# Minibinder substitutions against a DUF6985 domain-containing protein

The target was a DUF6985 domain-containing protein from an unclassified Streptomyces.

Target sequence: MLPPLKIRDQSAIDAFLALDASALRAAEPSVFAYYQDVRSRLAEVGIDRVVAIDGPDDVWDHVEFGWEVTVERDWSGDRQVCLSIGSSCAWEREHGLQIVFRGGRTVTKVGPFDGHLSNASAYGRDELADVVYHRRRTVTDEPLGPPAR

Starting binder: MSDEDKRLLGRFRFIDDAGQLTDIVVVQNPDGTIEAYEHAADANDRDALAEALRIALAAASERDVDRFIVRFAPPEDLRRLLAR

Predicted structure:
Amino acid sequence: MLPPLKIRDQSAIDAFLALDASALRAAEPSVFAYYQDVRSRLAEVGIDRVVAIDGPDDVWDHVEFGWEVTVERDWSGDRQVCLSIGSSCAWEREHGLQIVFRGGRTVTKVGPFDGHLSNASAYGRDELADVVYHRRRTVTDEPLGPPAR
Amino acid sequence: MSDEDKRLLGRFRFIDDAGQLTDIVVVQNPDGTIEAYEHAADANDRDALAEALRIALAAASERDVDRFIVRFAPPEDLRRLLAR
């Protein structure tokens, strides 16, 4: 029998609040890949006025954390409680930066805010469940709308 | 979703370890989602975020709601939600 929902949700919140910088460091390559992807797409259309970020460990200087924290269970996936953090970032003002902490511990999704808890959900493709940042390959490779409530 | 559609569930206040007042307003959206709007003197106040998360979890658990949101908000937003 699964433990009561409140106990499982509190465990994920406690884990999240206990995180140190190593959780964010682990996400740096994926956040940098998101930045590079945006920079490349803008360059293709002749826009080169994009913030200069030299490497993965410099990304956090260009992020303003925490306009909202959403807590919900990934019912259509692995059923873990996730904290989805919506923040602003200097390279993509419209959708910002979404970071998902699965179980309150591990960053498992990074990218523009799309309201999904995994890239498998966002793109309807089960093989993307473990992909932290999904680089779009075509202009038609866009995420699905947020799940209905 | 406008503030007019949110149901006020309560107001909570506490004083953090630094002696700063934190104000938290909890509402429920029409879709059932619980939202806790919090204002602390410092937007990076970890104690305020932790308390808002605990209060939102308690409100969601009481109502059997499995999705909740904590938002940092300026004082005028809290006053607006309370005035309804």

All structures and binding outcomes were computational predictions, and none was measured.

## The loop before the edge strand

The first candidate combined p.Asn44Phe, p.Ser61Ala, p.Val65Ala and p.Asp66Pro in the binder. Of the original residues, only Asp66 made steady contact, a hydrogen bond to target Trp75. Against the starting design, the predicted advantage went to the variant, which became the working design.

Ala61 now packed against target Lys6 and Ile7, Ala65 formed a backbone hydrogen bond with target Leu5, and Pro66 met target Leu2, while Phe44 made no steady contact. Binder Leu57, Asp64 and Phe68 also gained contacts nearby. Together, the substitutions probably let the target's N-terminal segment settle against the binder.

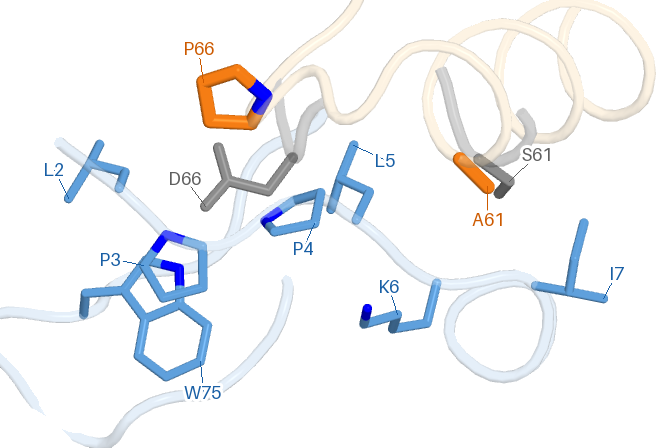
Substitutions p.Asp66Pro and p.Ser61Ala near target Leu2 to Ile7 and Trp75, with old side chains gray, new ones orange and target residues blue. Throughout, dashed lines are the polar contacts of just the one model drawn; some don't hold up in repeat predictions, and the text doesn't count them.

Next, p.Ala61Gln, p.Ala65Ile and p.Pro66Trp altered those N-terminal contacts, and p.Arg67Ala replaced an edge-strand residue salt-bridged to target Glu72. The prediction was sharply reduced binding. The binder shifted, Trp66 lay against target Arg149, and Gln61 and Ile65 only grazed the N-terminal segment. Losing both the backbone bond and the salt bridge offered a likely explanation.

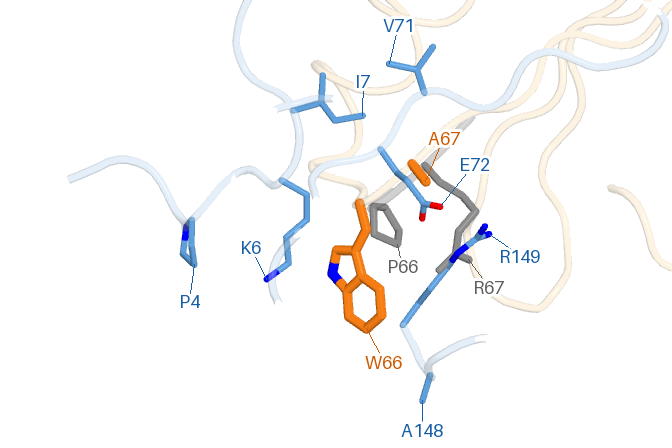
Substitutions p.Pro66Trp and p.Arg67Ala near target Pro4, Glu72 and Arg149.

Another candidate joined p.Ala50Phe, at a helix contact with target Leu17, p.Asp64Glu, beside target Pro4, and p.Arg67Val, at the salt bridge. The modelled interaction suffered. Phe50 and Glu64 kept their partners, and Val67 touched target Glu72 and Arg149 but could pair with neither charge. That may have been the cost, along with a lost contact between binder Phe68 and target Ile13.

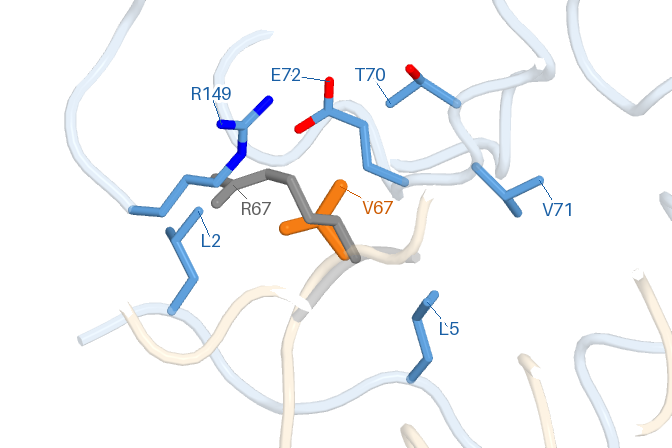
Substitution p.Arg67Val near target Glu72 and Arg149.

## The helix and the edge strand

Substitutions p.Ala58Phe and p.Ala61Ser changed helix residues that respectively grazed and packed against target Ile7, while p.Arg67Leu replaced the partner of target Glu72. Once these were made, the predicted interaction was severely undermined. No reliable complex emerged, so the cause was uncertain, although position 67 had again lost its charge.

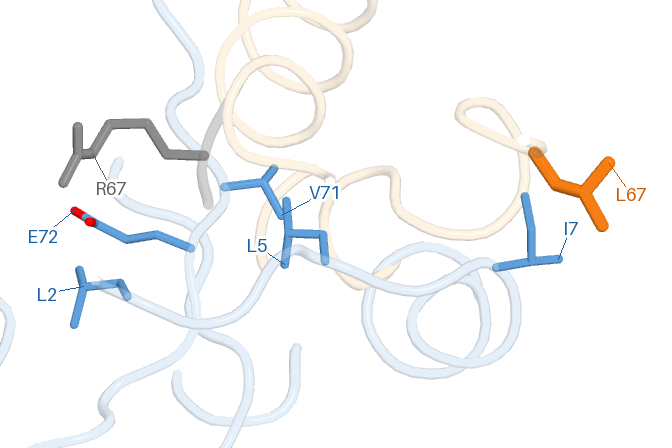
Substitution p.Arg67Leu near target Val71 and Glu72, with the variant overlaid on the earlier pose.

The following set comprised p.Leu53Met, against target Ile13 and Leu17, p.Ala60Gly, at a glancing contact with target Leu5, and p.Arg67Ile, opposite target Glu72. It greatly reduced predicted affinity, and the binder could not be placed with confidence. Glycine may have loosened the helix, compounding the loss of the salt bridge.

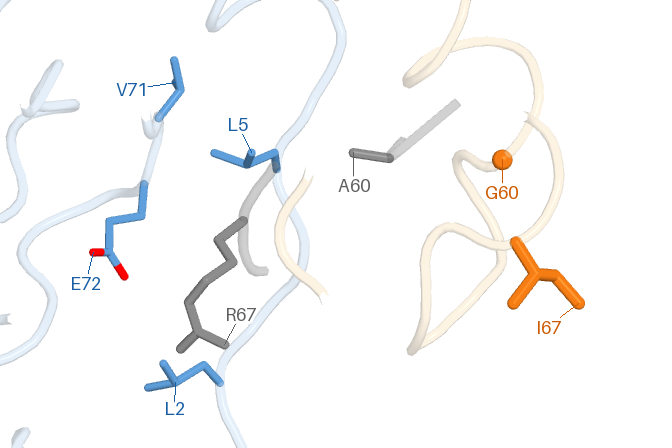
Substitutions p.Arg67Ile and p.Ala60Gly near target Leu5 and Glu72, with the variant overlaid on the earlier pose.

Substitution p.Ala52Gly, away from the target, accompanied p.Phe68Leu and p.Ile69Thr in the strand. Phe68 had touched target Leu5, Ile13 and Val71, and Ile69 had touched target Glu68 and Thr70. This variant was predicted to be the stronger binder and became the working design.

Leu68 gave up target Ile13 but kept its other contacts, including a backbone bond to target Val71, and Thr69 hydrogen-bonded to target Thr70. Binder Leu49, Ala60 and Arg67 gained packing against target Val69, Leu5 and Thr70, respectively. The smaller leucine may have allowed a closer fit, and threonine suited its polar neighbours, but neither effect was isolated.

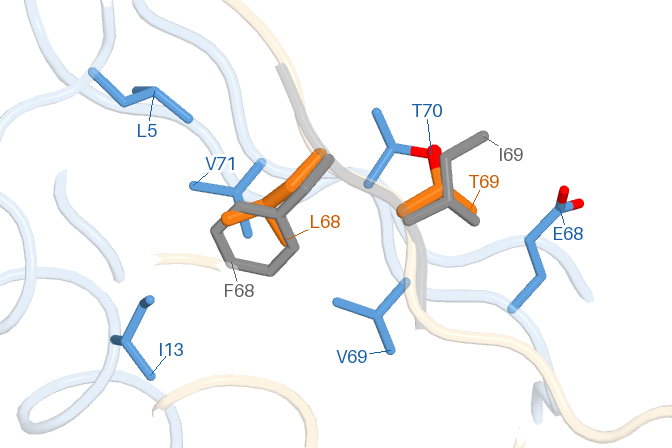
Substitutions p.Phe68Leu and p.Ile69Thr near target Leu5, Ile13 and Glu68 to Val71.

## The rim and the N-terminal contacts

Substitutions p.Ala40Lys and p.Ala41Asp, in a loop, and p.Ala56Gly, in the helix, replaced residues with no steady target contact. The predicted comparison was about a tie, and the working design was retained. Lys40 reached target Trp67 and Asp41 brushed it, while binder Leu68 lost target Leu5, so gains and losses may have cancelled.

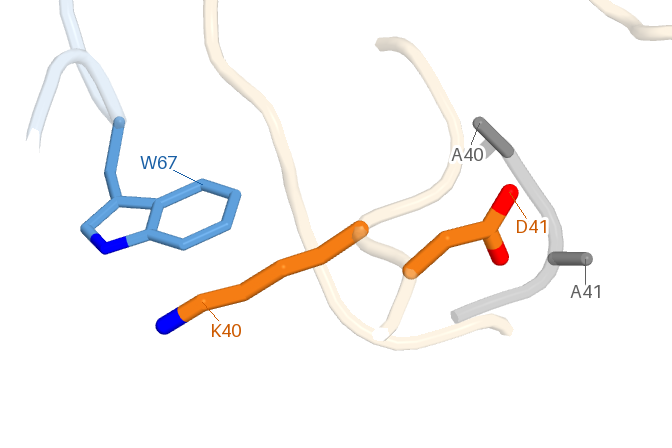
Substitutions p.Ala40Lys and p.Ala41Asp near target Trp67, with the old binder overlaid on the new pose.

Substitutions p.Ala60Arg and p.Ala61Tyr enlarged residues lying against target Leu5, Lys6 and Ile7, and p.Thr69Ala changed the partner of target Thr70. The computed verdict was much weaker binding, with no dependable pose. The large side chains plausibly crowded the N-terminal segment, and alanine could not supply threonine's hydrogen bond.

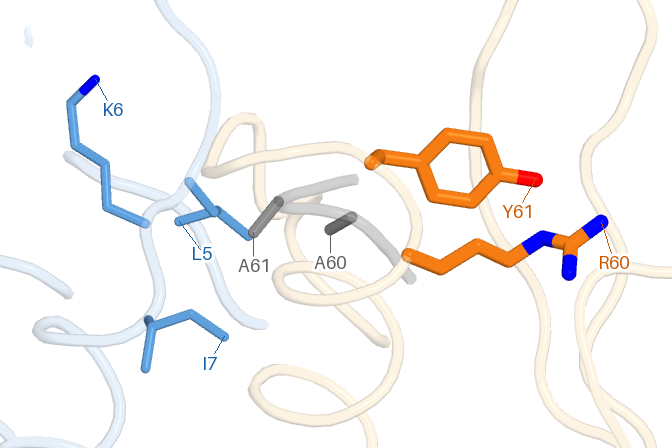
Substitutions p.Ala61Tyr and p.Ala60Arg near target Leu5, Lys6 and Ile7, with the variant overlaid on the earlier pose.

Substitution p.Ala40Lys returned with p.Phe14Arg and p.Arg79Glu, all at positions lacking steady target contact. The predicted interaction benefited, and all three were carried into the working design. Lys40 only skimmed target Glu64, Arg14 and Glu79 stayed off the interface, and binder Phe44 gained target Gly66. These modest changes did not clearly explain the improvement.

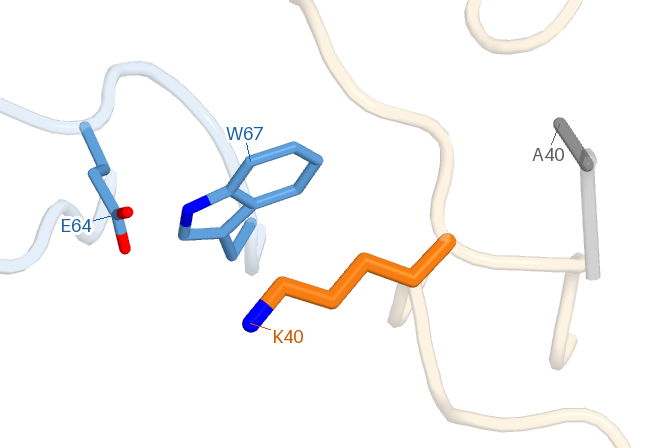
Substitution p.Ala40Lys near target Glu64 and Trp67, with the old binder overlaid on the new pose.

The next candidate carried p.Ala61Phe, facing target Lys6 and Ile7, p.Ala65Lys, at the backbone bond to target Leu5, and p.Thr69Leu, opposite target Thr70. With these in place, the modelled interaction was badly undermined, and no credible pose remained. Added bulk beside the N-terminal segment and loss of the threonine hydroxyl were both possible causes.

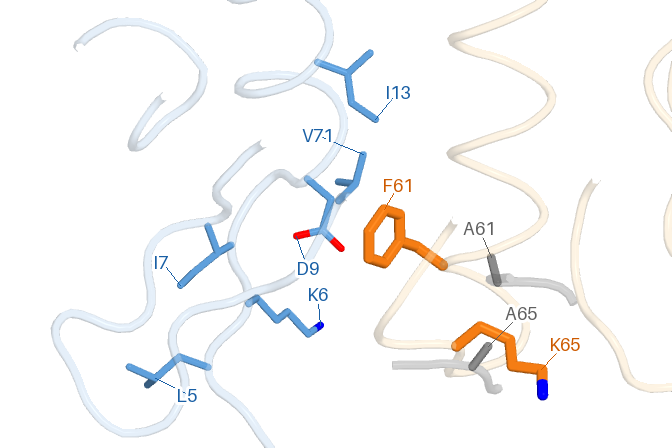
Substitutions p.Ala61Phe and p.Ala65Lys near target Leu5, Lys6 and Ile7.

## The hydrophobic patch and neighbouring charges

Substitution p.Leu57Met changed a central helix residue touching target Leu5, Ile7, Asp9, Gln10 and Ile13. It came with p.Asp64Glu, beside target Pro4, and p.Arg67Asp, where arginine paired with target Glu72 but also lay near target Arg149. The set was roughly neutral for predicted affinity and was not adopted.

Met57 kept all those partners except Ile7, Glu64 still met target Pro4, and binder Ala60 and Ala61 lost some packing. Asp67 formed a salt bridge with target Arg149 while lying near the like-charged Glu72. Either charge could apparently find a partner here, which the uncharged replacements could not.

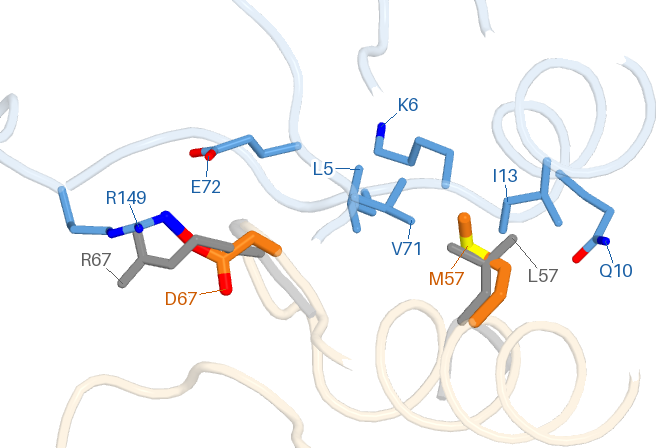
Substitutions p.Leu57Met and p.Arg67Asp near target Leu5, Ile13, Glu72 and Arg149.

Substitutions p.Leu53Phe, p.Leu57Gln and p.Ala61Leu altered the helix face running from target Ile13 to Leu5, and p.Arg71Glu reversed a charge paired with target Glu68. The variant was predicted to be a far weaker binder. In a shifted pose, Phe53 made broader hydrophobic contact, but Gln57 retained only target Gln10 and Leu61 only target Ile7. Lost packing at position 57 and repulsion between binder Glu71 and target Glu68 probably outweighed any gain.

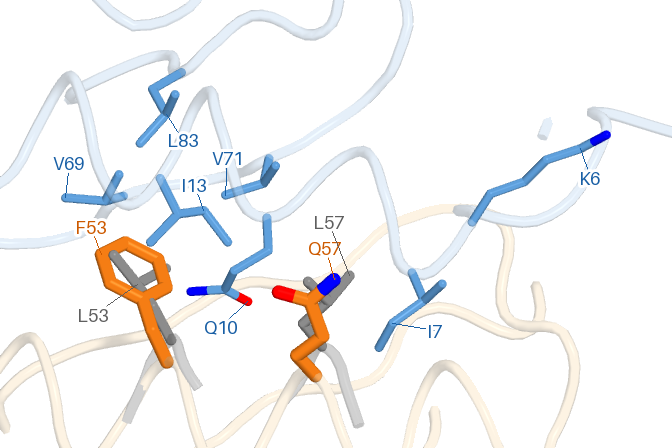
Substitutions p.Leu57Gln and p.Leu53Phe near target Gln10, Ile13, Val69, Val71 and Leu83.

Substitutions p.Leu53Gln, p.Ala60Gln and p.Asp64Ala replaced residues resting on target Ile13, Leu5 and Pro4, respectively. The predicted advantage lay heavily with the working design, and the variant had no trustworthy pose. Polar glutamines were probably poor partners for the target's isoleucine and leucine.

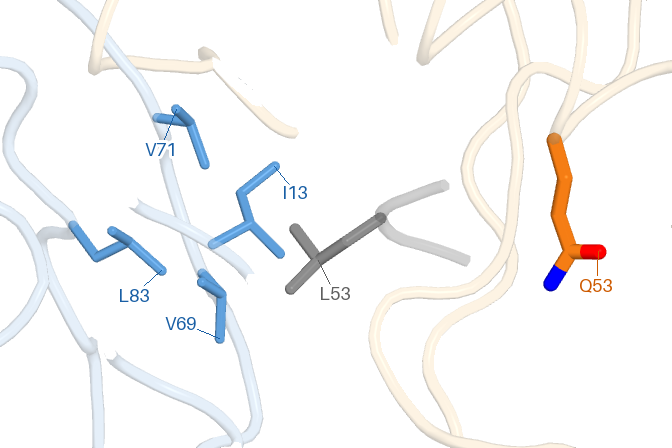
Substitution p.Leu53Gln near target Ile13, Val69, Val71 and Leu83, with the variant overlaid on the earlier pose.

## The backbone pairing and its flanks

Substitutions p.Ala65Val, p.Leu68Met and p.Val70Phe changed residues whose backbones bonded to target Leu5, Val71 and Val69, respectively. The calculation indicated reduced binding. Those bonds all survived, but binder Phe44 lost target Phe65 and binder Ala60 lost target Leu5. The new side chains may have disturbed the surrounding fit.

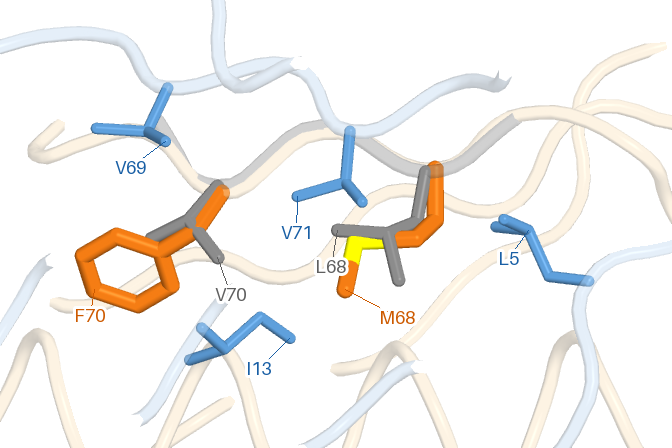
Substitutions p.Leu68Met and p.Val70Phe near target Leu5, Ile13, Val69 and Val71.

Another set combined p.Ala58Trp, at the fringe of target Ile7, p.Asp64Ile, against target Pro4, and p.Arg71Leu, at the salt bridge to target Glu68. The predicted interaction suffered greatly. The binder moved, none of the new residues held a steady contact, and its Leu57 lost much of its packing. Removal of the salt bridge may have contributed.

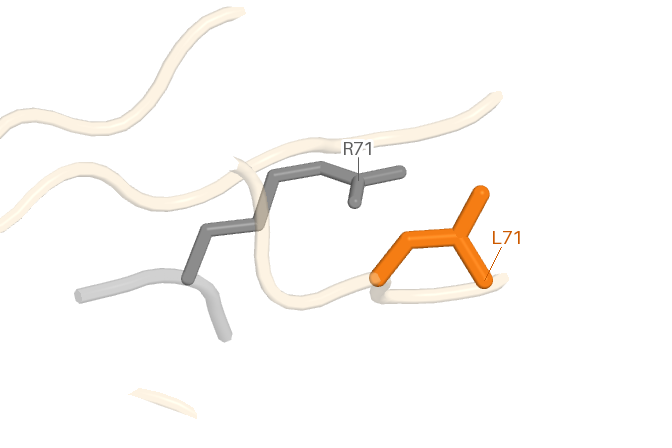
Substitution p.Arg71Leu, with the old binder overlaid on the new pose and no target residue close enough to draw.

Substitutions p.Ile15Arg and p.Ala41Leu fell outside the steady contacts, while p.Asp64Gly removed a side chain beside target Pro4. Once they were made, the modelled interaction was essentially preserved, and the working design stood. Arg15 and Leu41 remained off the interface, and Gly64 only grazed target Pro4, suggesting that this contact mattered little.

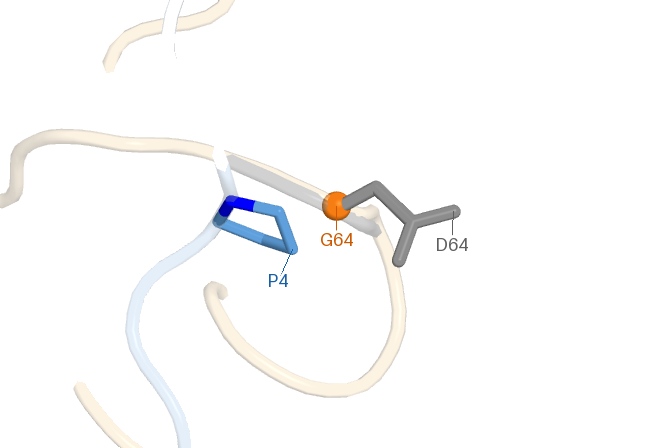
Substitution p.Asp64Gly near target Pro4.

Reversions p.Lys40Ala and p.Phe44Asn, at loop contacts with target Glu64, Phe65 and Gly66, were paired with p.Leu57Asn at the central helix contact. They sharply lowered predicted affinity and left no convincing complex. Like glutamine, asparagine probably could not replace leucine's hydrophobic packing, although the reversions may have shared the blame.

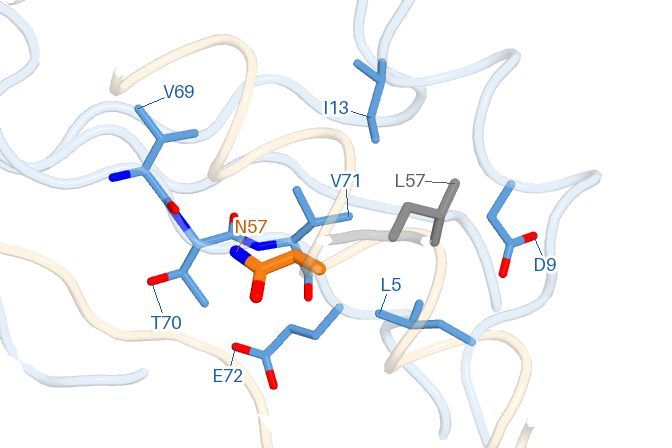
Substitution p.Leu57Asn near target Leu5, Asp9 and Ile13, with the variant overlaid on the earlier pose.

Substitutions p.Leu53Ile, p.Ala65Lys, p.Pro66Lys and p.Leu68Met altered contacts with target Ile13, Leu5, Leu2 and Val71. Versus the working design, this was expected to be a much weaker binder, and its placement was unresolved. Adjacent lysines may have fitted poorly against the nonpolar start of the target chain.

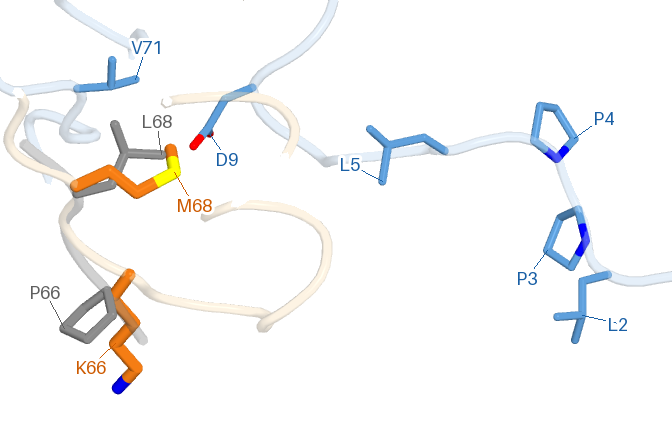
Substitutions p.Pro66Lys and p.Leu68Met near target Leu2 to Leu5 and Val71, with the variant overlaid on the earlier pose.

Substitution p.Phe44Trp, against target Phe65 and Gly66, accompanied p.Ala58Gly, near target Ile7, and p.Val70Ala, backbone-bonded to target Val69. The prediction strongly favored the working design. Trp44 made no steady contact, while Gly58 and Ala70 kept their predecessors' contacts. Glycine and alanine may have destabilized the helix and strand, but the contacts alone did not explain so large a drop.

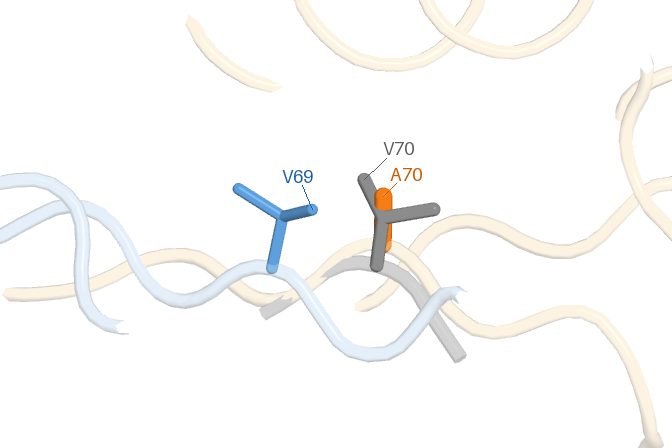
Substitution p.Val70Ala near target Val69.

## What the target wants from a binder

The best design carried p.Phe14Arg, p.Ala40Lys, p.Asn44Phe, p.Ala52Gly, p.Ser61Ala, p.Val65Ala, p.Asp66Pro, p.Phe68Leu, p.Ile69Thr and p.Arg79Glu. It had a confidently modelled interface and was predicted to bind far better than the starting design.

Final binder: MSDEDKRLLGRFRRIDDAGQLTDIVVVQNPDGTIEAYEHKADAFDRDALAEGLRIALAAAAERDAPRLTVRFAPPEDLERLLAR

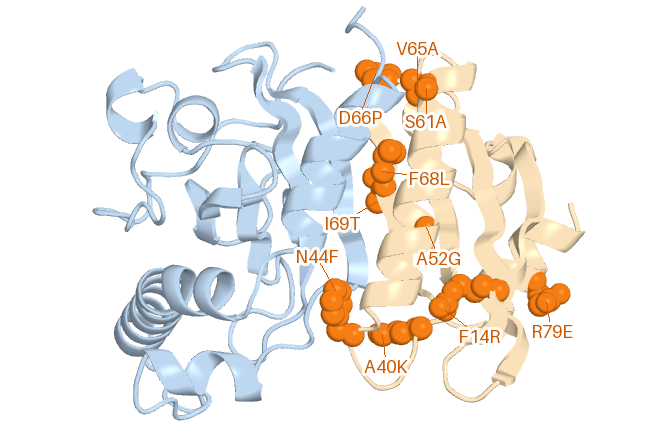
The final complex, with the target pale blue, the binder pale orange and side chains that differ from the start shown as orange spheres.

Because substitutions came in groups, preferences at single positions remained inferences. The predictions favored a binder strand paired through its backbone with target Trp67, Val69 and Val71, using Phe72, Val70 and Leu68. The intervening binder positions suited polar side chains: arginine at 71 for target Glu68, threonine at 69 for target Thr70, and either charge at 67, between target Glu72 and Arg149.

On the binder helix, the predictions favored leucine at 53 and leucine or methionine at 57, against the patch around target Ile13, with Arg46 and Ala50 meeting target Leu17. The target's N-terminal segment fitted best against alanines at binder positions 60, 61 and 65 and proline at 66. Binder Phe44 covered target Phe65 and Gly66, while position 64 tolerated glutamate or glycine.

The predictions disfavored polar residues at binder positions 53 and 57, bulk at 60, 61 and 65, an uncharged residue at 67, and loss of the positive charge at 71.